# Mutations in a minibinder against a lipocalin-family protein

The target was a lipocalin/cytosolic fatty-acid binding domain-containing protein from the fish group Percomorphaceae, and the binder was a helical miniprotein of 79 residues.

Target sequence: MGHRQSTIELKNYCSDYKLINPSHYTYRGSLNTPFPDEIGPSESGISVFTKTAGTFCRSVGVVTYDLLKNSTEENQGKLAIMFSNPFDFNLYSNLFAVGVLDINTKCDYDLYTKMYYEAEGGYLRREAKDGHLTYTSETVTITATMPDTHQPVIRVQVRQN

Starting binder sequence: MSARERIIRQLYQMIYQLRQWLREYHYYKRRGNKEMRRYYVRLMEEMWDRIAEAFAQLDDPPQYLIEGFKRVHRRMLNL

Folding the sequences together gives this model.
């Protein structure tokens, strides 16, 4: 049963945006290592999630950051990353989603279910085996990959348009 | 009936229930009824956990049950 962890590595390649006010929601599993309070221009951060010990449950969660433009101090939206890393790959596959949502979006059960089940609404979703994601908003482009493995490192890059 | 046979029958019944709920889910999705769509999502998610626990009790679970569950789950997810 040991630790089964999913790591999210987030690299901010933007020159004029920073990521602040991190929030998370775990439907199953738990947060082991939270993202830093801020990821500034050209900086990176990691977060680690784990499955619940002694269970056969997935690790499923959502992380958000506010996307703040340094030059104007305006909040540009809520960057969101959703993932699902199953215990039993016979039943489930690795799944991930990335996007930019409305600034007032709460990082909660409703956001999780939106990103997991609904096909539209400010994000893209894909099974890890089907390739990478590229999500483009008016302000940024997010690229992401998720290995189709039991302990994935989910790599997310944010670039200013 | 053996423990294995009992669990297999339970899984079959749970997956059958999921198929019925999947039809309701799609019906309300097509009609734009977000409240009822969410209701069936919650019901099906609770069943996901029960199914996972039941599968975990089986050595070498029958493939038709695994495929039956996967089909329902994939049909709920929009690409």
């Amino acid at each position: 049963m040991g630790h089964r962890q999913s790591t999210i590595e987030l690299k901010n390649y933007c020159s004029d945006y920073k990521l602040i006010n991190p929030s998370h929601y775990t439907y199953r599993g738990s947060l082991n290592t939270p993202f830093p309070d801020e990821i500034g221009p050209s900086e990176s951060g990691i977060s680690v999630f784990t499955k619940t010990a002694g269970t056969f449950c997935r690790s499923v969660g959502v992380v958000t950051y506010d996307l703040l433009k340094n030059s104007t101090e305006e909040n540009q939206g809520k960057l969101a990353i959703m993932f699902s890393n199953p215990f039993d790959f016979n039943l489930y596959s690795n799944l991930f989603a990335v996007g930019v949502l409305d600034i007032n979006t709460k990082c909660d059960y409703d956001l999780y279910t939106k990103m997991y089940y609904e096909a539209e609404g400010g994000y893209l979703r894909r099974e890890a085996k089907d390739g990478h994601l590229t999500y483009t908003s008016e302000t940024v482009t997010i690229t992401a990959t998720m290995p189709d493995t039991h302990q994935p490192v989910i790599r997310v890059q944010v670039r200013q348009n | 009936m053996s423990a294995r046979e009992r669990i297999i029958r339970q899984l079959y019944q749970m997956i059958y229930q999921l198929r019925q709920w999947l039809r309701e889910y799609h019906y309300y999705k097509r009609r734009g009824n977000k409240e009822m769509r969410r209701y069936y999502v919650r019901l099906m998610e609770e069943m996901w956990d029960r199914i996972a626990e039941a599968f975990a009790q089986l050595d070498d679970p029958p493939q038709y049950l695994i495929e039956g569950f996967k089909r329902v789950h994939r049909r709920m997810l929009n690409l």

The site on the target was rich in tyrosine, whose ring offers a packing surface and whose hydroxyl can form hydrogen bonds. Tyr109, Tyr112, Tyr116 and Tyr117 lay in a helical stretch, while Tyr27, Leu95, Arg125 and Glu127 lay on strands. Loops supplied Arg28, Phe56, Cys57, Arg58, Asn90, Leu91 and Tyr92. The binder faced this surface with its second and third helices.

All structures and outcomes described here were computational predictions, not experimental measurements. Each round made one mutation in the running best, initially the starting binder, and compared the variant with it.

## Round 1: Tryptophan in place of Asp49

Tryptophan in place of Asp49, in the binder's second helix, was predicted to destabilize the complex severely. The aspartate had formed a salt bridge with target Arg28. The variant could not be placed reliably on the target, so its contacts were unknown. Loss of the charge, the bulk of the indole ring, or both may have been responsible. The starting binder remained the running best.

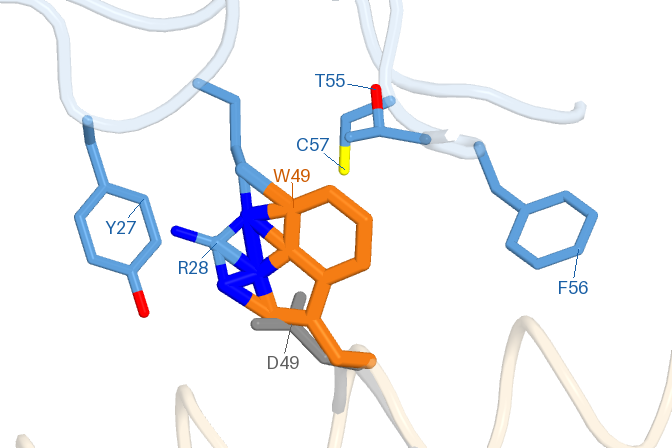
Tryptophan (orange) in place of binder Asp49 (gray), with target Tyr27, Arg28, Thr55, Phe56 and Cys57 in blue. Only one of the repeated predictions is pictured each time, with dashes for its possible hydrogen bonds; the text counts only contacts that most of the models share.

## Round 2: Leucine in place of Glu45

A large destabilization was predicted for leucine in place of Glu45, one turn earlier in the same helix. The glutamate had rested against target Tyr27, Tyr109, Tyr112 and Tyr117, hydrogen bonding to all but Tyr27. Leucine still lay against target Tyr27, Tyr109 and Tyr117 and reached Thr113, but made no hydrogen bonds. Nonpolar contact apparently could not replace a carboxylate among these hydroxyls, and the mutation was discarded.

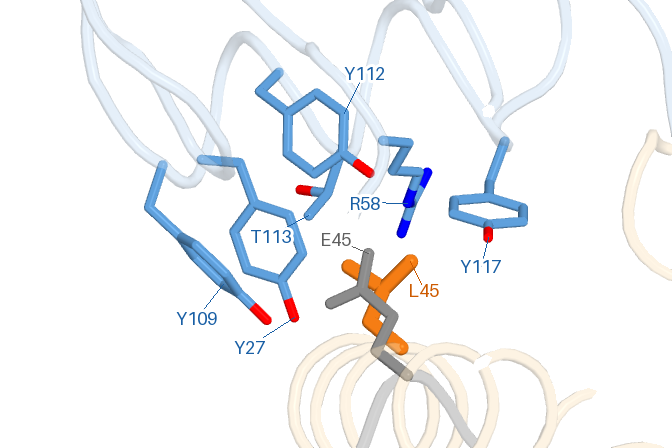
Leucine in place of binder Glu45, with target Tyr27, Arg58, Tyr109, Tyr112, Thr113 and Tyr117.

## Round 3: Glutamine in place of Glu45

Glutamine in place of Glu45 was predicted to destabilize the complex strongly as well. Its amide kept the hydrogen bonds to target Tyr109 and Tyr112 and added one to Tyr27, but lost the one to Tyr117. Because glutamine has nearly the shape of glutamate without its charge, the result suggested that this position needed an anion and that polarity alone was insufficient. Glutamate stayed in the running best.

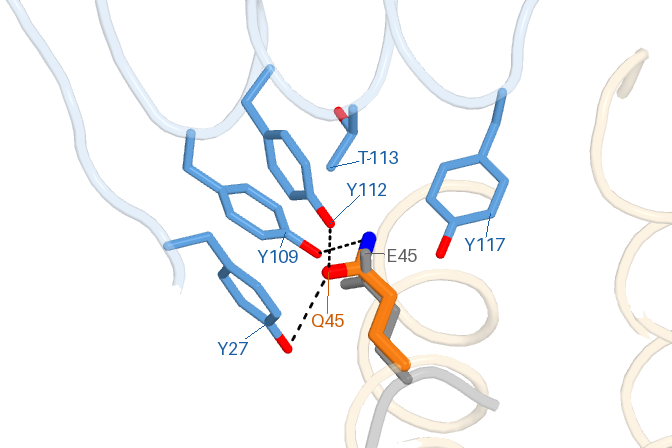
Glutamine in place of binder Glu45, among target Tyr27, Tyr109, Tyr112, Thr113 and Tyr117.

## Round 4: Aspartate in place of Glu45

With aspartate in place of Glu45, the complex was predicted to become more stable. The shorter side chain preserved the hydrogen bonds to target Tyr109, Tyr112 and Tyr117, and it engaged target Arg58 through a new salt bridge and a hydrogen bond involving the backbone. Packing against target Tyr27 was lost, as was a salt bridge between binder Arg37 and target Glu118.

Taken together, the variants at this position implied that negative charge mattered and that a side chain shorter by one methylene placed it better. Asp45 was carried forward.

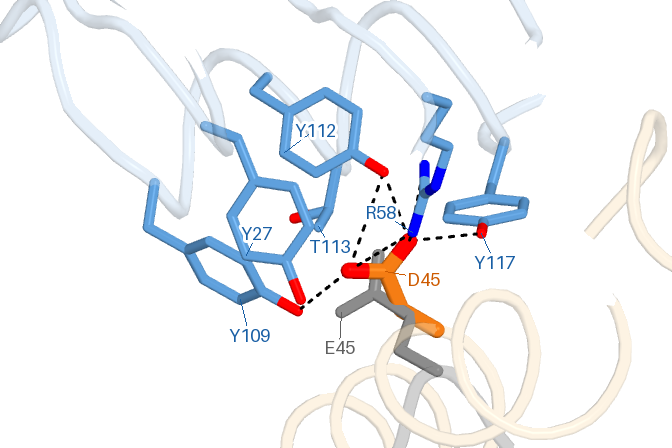
Aspartate in place of binder Glu45, with target Tyr27, Arg58, Tyr109, Tyr112, Thr113 and Tyr117.

## Round 5: Tryptophan in place of Leu77

In the binder's third helix, tryptophan in place of Leu77 was predicted to destabilize the complex. Like leucine, it packed against target Leu95 and Tyr116 and made a backbone hydrogen bond to Arg125, and it also reached Glu127. Elsewhere, binder Arg37 regained target Glu118, and binder Asp45 bonded to target Tyr27. However, binder Leu79 lost its packing and backbone hydrogen bond with target Tyr117, so the larger ring may have displaced the end of the chain. Leu77 was retained.

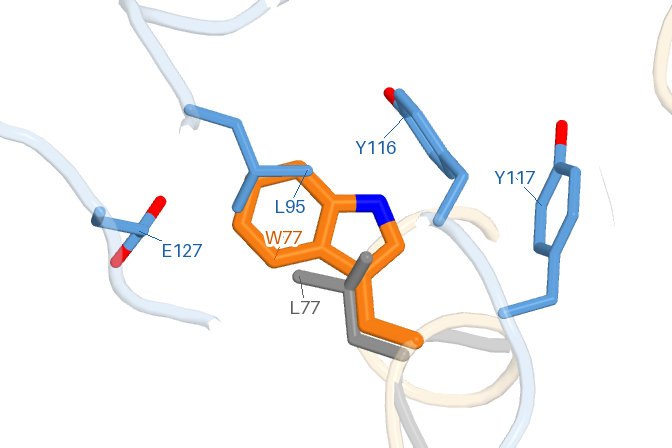
Tryptophan in place of binder Leu77, beside target Leu95, Tyr116, Tyr117 and Glu127.

## Round 6: Arginine in place of Ile66

Arginine in place of Ile66, earlier in the third helix, left predicted stability essentially unchanged. Isoleucine had only grazed target Asn90 and Leu91, whereas arginine settled against Asn90. This contact with a polar loop residue seemed to offer no net advantage, and the mutation was not kept.

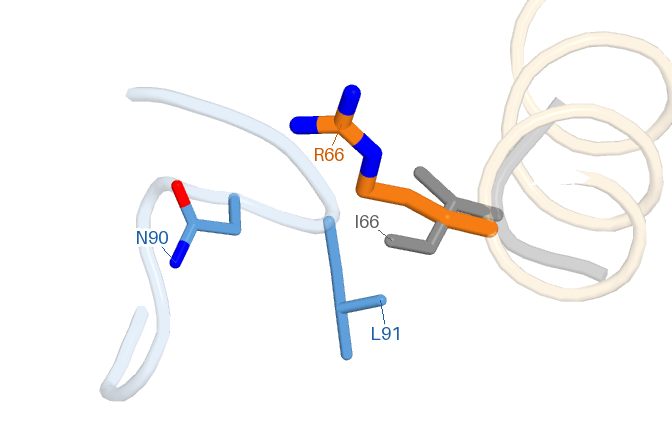
Arginine in place of binder Ile66, near target Asn90 and Leu91.

## Round 7: Tryptophan in place of Leu79

At the binder's C terminus, tryptophan in place of Leu79 was predicted neither to stabilize nor to destabilize the complex. Leucine had lain against target Tyr117, with main-chain hydrogen bonds to Tyr117 and Ala119. Tryptophan instead lay on target Leu95, Arg125, Arg126 and Glu127. Binder Asn78 gained a hydrogen bond to the backbone of target Tyr117, while binder Trp48 and Leu77 lost packing against target Tyr117 and Leu95, respectively. Gains and losses probably cancelled, and Leu79 stayed.

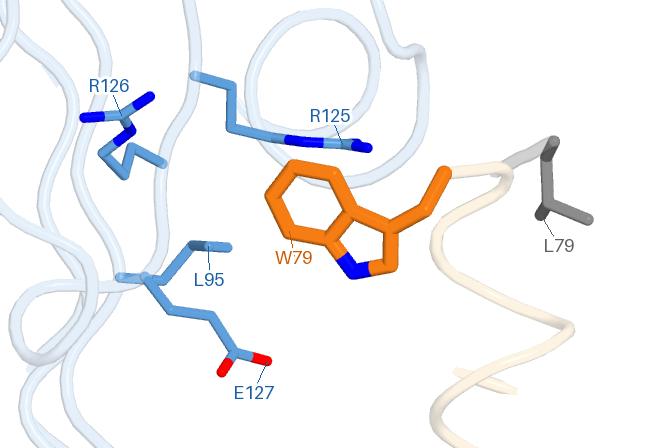
Tryptophan in place of binder Leu79, with the old binder laid onto the new pose beside target Leu95, Arg125, Arg126 and Glu127.

## Round 8: Methionine in place of Phe55

Methionine in place of Phe55, in the second helix, made no appreciable difference to predicted stability. Both side chains packed against target Leu91, which suggested that a flexible nonpolar chain served this contact as well as an aromatic ring. The running best kept phenylalanine.

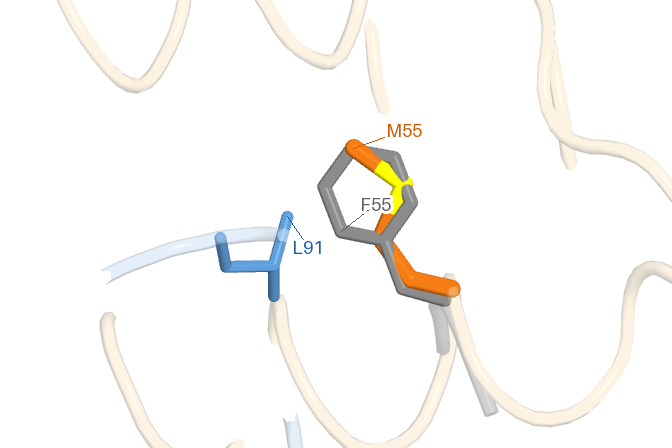
Methionine in place of binder Phe55, next to target Leu91.

## Round 9: Arginine in place of Lys70

The prediction for arginine in place of Lys70, in the third helix, was neutral. Lysine had hydrogen bonded to the backbone of target Asn90 and leaned on Leu91. Arginine preserved the charge and the hydrogen bond but gave up the packing, apparently at little cost. Lysine was retained.

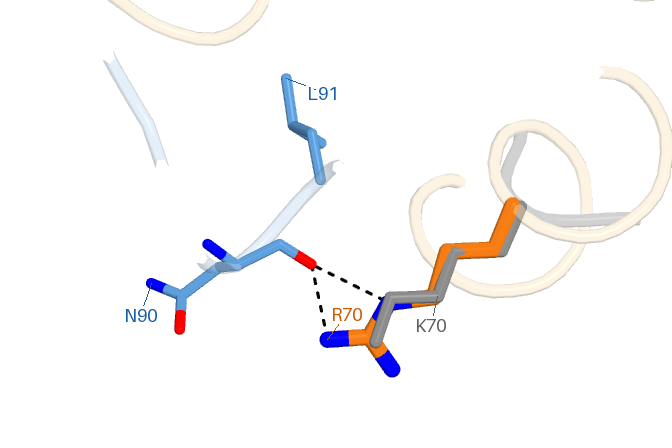
Arginine in place of binder Lys70, with target Asn90 and Leu91.

## Round 10: Arginine in place of Glu46

Arginine in place of Glu46 reversed a charge on the second helix and left the complex about as stable in the prediction. Glutamate had merely brushed target Tyr27, and arginine found no lasting partner. A salt bridge appeared between binder Arg42 and target Asp110 without evident benefit. Unlike its neighbor at 45, position 46 seemed peripheral to the interface, and the running best was unchanged.

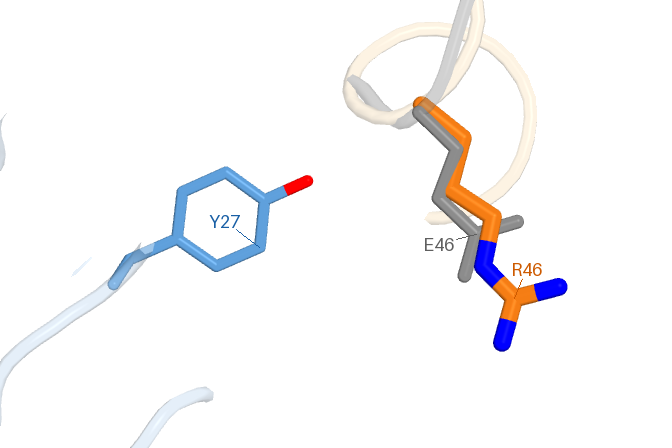
Arginine in place of binder Glu46, with target Tyr27.

## Round 11: Valine in place of Trp48

Valine in place of Trp48, in the second helix, was predicted to stabilize the complex. Tryptophan had packed against target Tyr117 and hydrogen bonded to it, whereas valine made only light contact with target Arg58, Tyr92 and Tyr117. Binder Ile66 gained packing against target Leu91, but binder Val41 lost target Tyr117, and the backbone hydrogen bonds linking binder Asp45 to target Arg58 and binder Lys70 to target Asn90 disappeared.

These contacts did not explain the gain, although removing a bulky ring may have let the helices seat more comfortably. Val48 joined Asp45 in the running best.

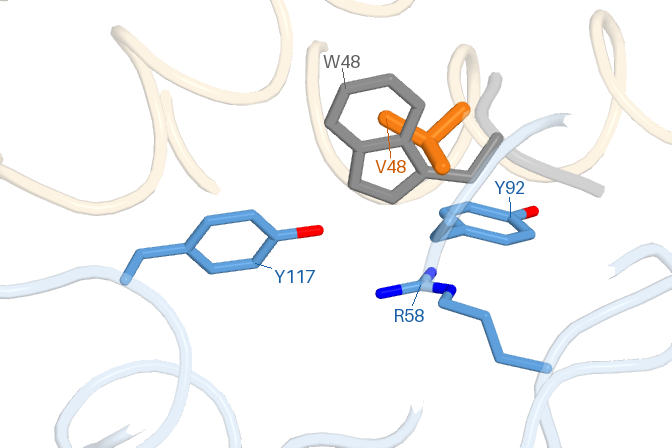
Valine in place of binder Trp48, near target Arg58, Tyr92 and Tyr117.

## Round 12: Glutamine in place of Arg42

Predicted stability held steady with glutamine in place of Arg42, in the second helix. Either residue rested against target Tyr109, and in the variant binder Asp45 also packed against target Tyr27. The positive charge at position 42 thus appeared dispensable, but removing it brought no advantage, and arginine stayed.

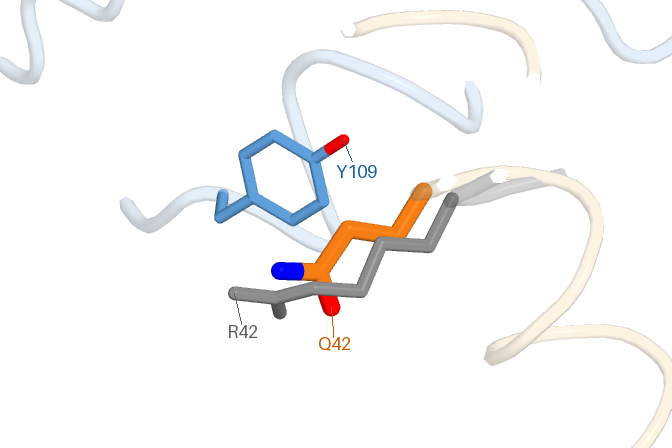
Glutamine in place of binder Arg42, beside target Tyr109.

## Round 13: Aspartate in place of Ala52

Aspartate in place of Ala52, farther along the second helix, had a predicted stabilizing effect. Alanine had scarcely reached target Phe56, Leu91 and Tyr92. Aspartate packed against target Cys57 and Tyr92, hydrogen bonded to Tyr92 and formed a salt bridge with Arg58. The likely benefit resembled that at position 45, with a short carboxylate meeting both an arginine and a tyrosine. Asp52 was carried forward with Asp45 and Val48.

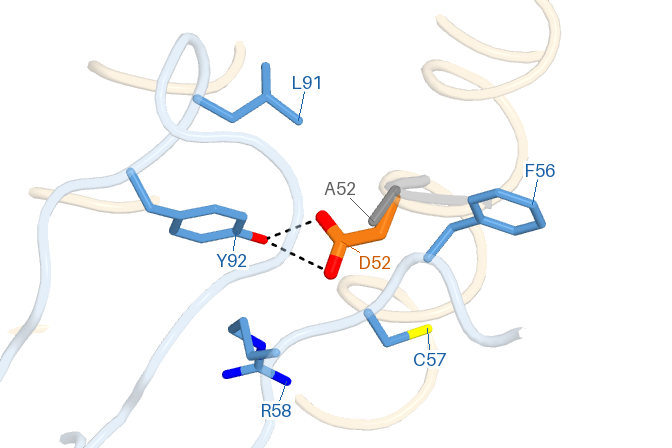
Aspartate in place of binder Ala52, with target Phe56, Cys57, Arg58, Leu91 and Tyr92.

## Round 14: Isoleucine in place of Asp52

Isoleucine in place of Asp52 was predicted to destabilize the complex. It packed against target Leu91 and Tyr92 but could form neither the salt bridge to Arg58 nor the hydrogen bond to Tyr92. Binder Asp49 also lost its salt bridge to target Arg28, and binder Phe69 its packing against target Tyr92, although the backbone hydrogen bonds lost in round 11 returned. Aspartate therefore seemed to contribute through its polar interactions more than by filling space, and it was retained.

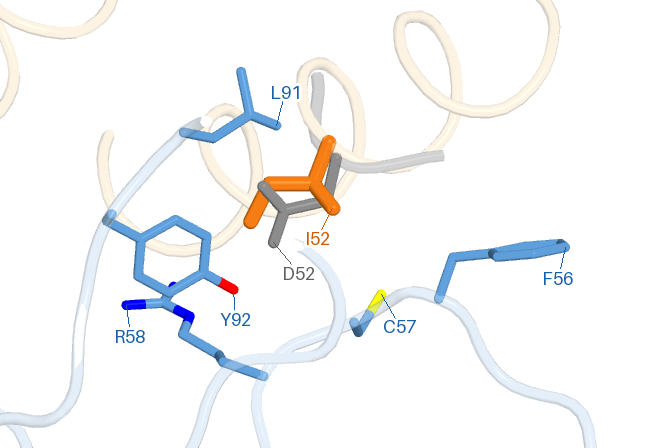
Isoleucine in place of binder Asp52, among target Phe56, Cys57, Arg58, Leu91 and Tyr92.

## Round 15: Valine in place of Met76

A less stable complex was predicted with valine in place of Met76, late in the third helix. Both residues packed against target Tyr117, so the contacts alone gave no explanation. Valine, which is shorter and branched near the backbone, may have covered the ring less well or suited the helix less. The mutation was dropped.

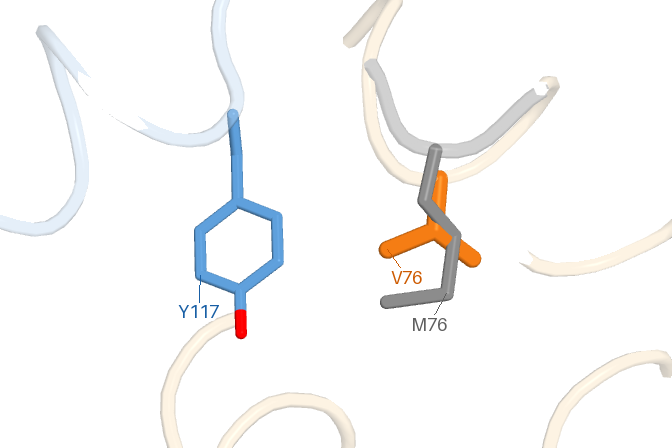
Valine in place of binder Met76, next to target Tyr117.

## Round 16: Leucine in place of Arg42

Leucine in place of Arg42 was predicted to have little effect on stability. In the running best, this arginine now only skimmed target Tyr109, and leucine packed against that ring more fully. Since charged, polar and nonpolar residues had all performed similarly here, the position appeared tolerant. Arginine was left in place.

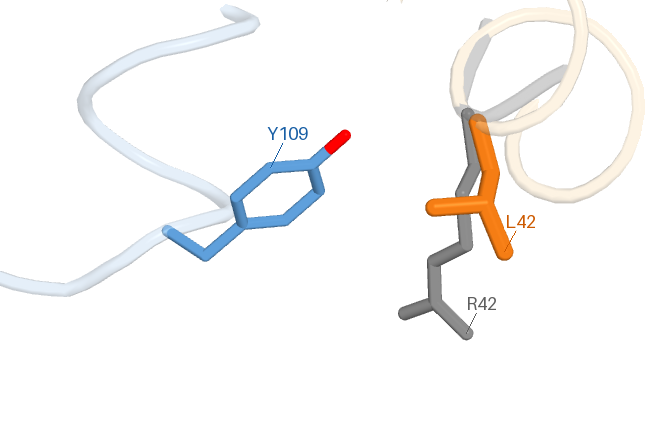
Leucine in place of binder Arg42, beside target Tyr109.

## Round 17: Glutamate in place of Met76

Glutamate in place of Met76 destabilized the modelled complex. It still lay against target Tyr117, and binder Arg37 regained its salt bridge to target Glu118. However, binder Asp52 lost its salt bridge to target Arg58, and binder Asn78 lost a main-chain hydrogen bond with target Tyr117. Together with the valine result, this suggested a preference for a side chain both long and nonpolar. Met76 was kept.

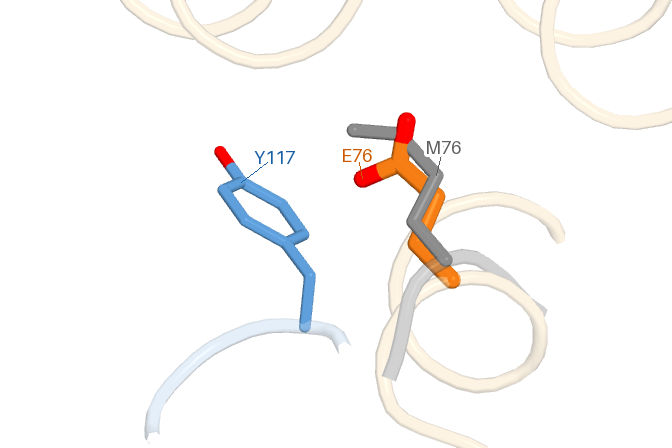
Glutamate in place of binder Met76, with target Tyr117.

## Asp45, Val48 and Asp52 together

The best design overall carried aspartate in place of Glu45, valine in place of Trp48 and aspartate in place of Ala52. Its complex was predicted to be far more stable than that of the starting binder, and its interface was modelled with confidence.

Final binder sequence: MSARERIIRQLYQMIYQLRQWLREYHYYKRRGNKEMRRYYVRLMDEMVDRIDEAFAQLDDPPQYLIEGFKRVHRRMLNL

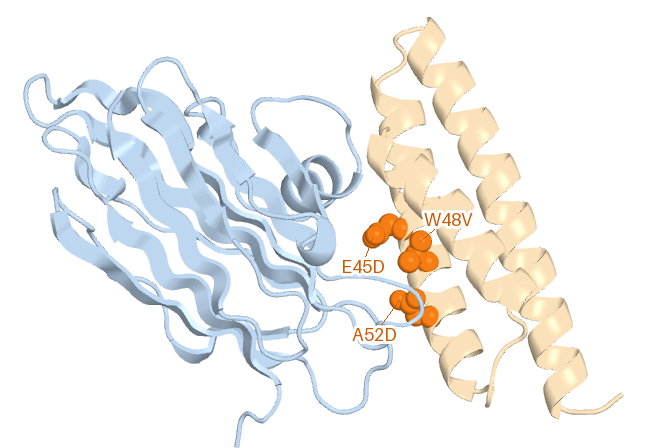
The whole final complex, with the target in pale blue, the binder in pale orange and the side chains that differ from the start as orange spheres.

## What the target wanted from a binder

The predictions favored a row of aspartates at binder positions 45, 49 and 52, on one face of the second helix, each paired with target Arg58. Asp45 also hydrogen bonded to target Tyr109, Tyr112 and Tyr117, Asp49 engaged target Tyr27 and Arg28, and Asp52 bonded to target Tyr92. Amid these acids, position 48 did better with compact valine than with tryptophan.

A largely nonpolar surface completed the modelled interface. Binder Phe55, Ile66 and Phe69 gathered around target Leu91, and binder His73 packed against target Tyr92 and Tyr116, hydrogen bonding to the latter. The predictions preferred long, nonpolar methionine at position 76, against target Tyr117, and moderately sized leucine at 77, against target Leu95 and Tyr116. Binder positions 42, 46, 55, 66, 70 and 79 tolerated the mutations tried without gaining from them.

The choices to avoid, according to the predictions, were uncharged replacements for the acids at 45, 49 and 52, tryptophan at 48, 49 or 77, and a short branched or acidic side chain at 76.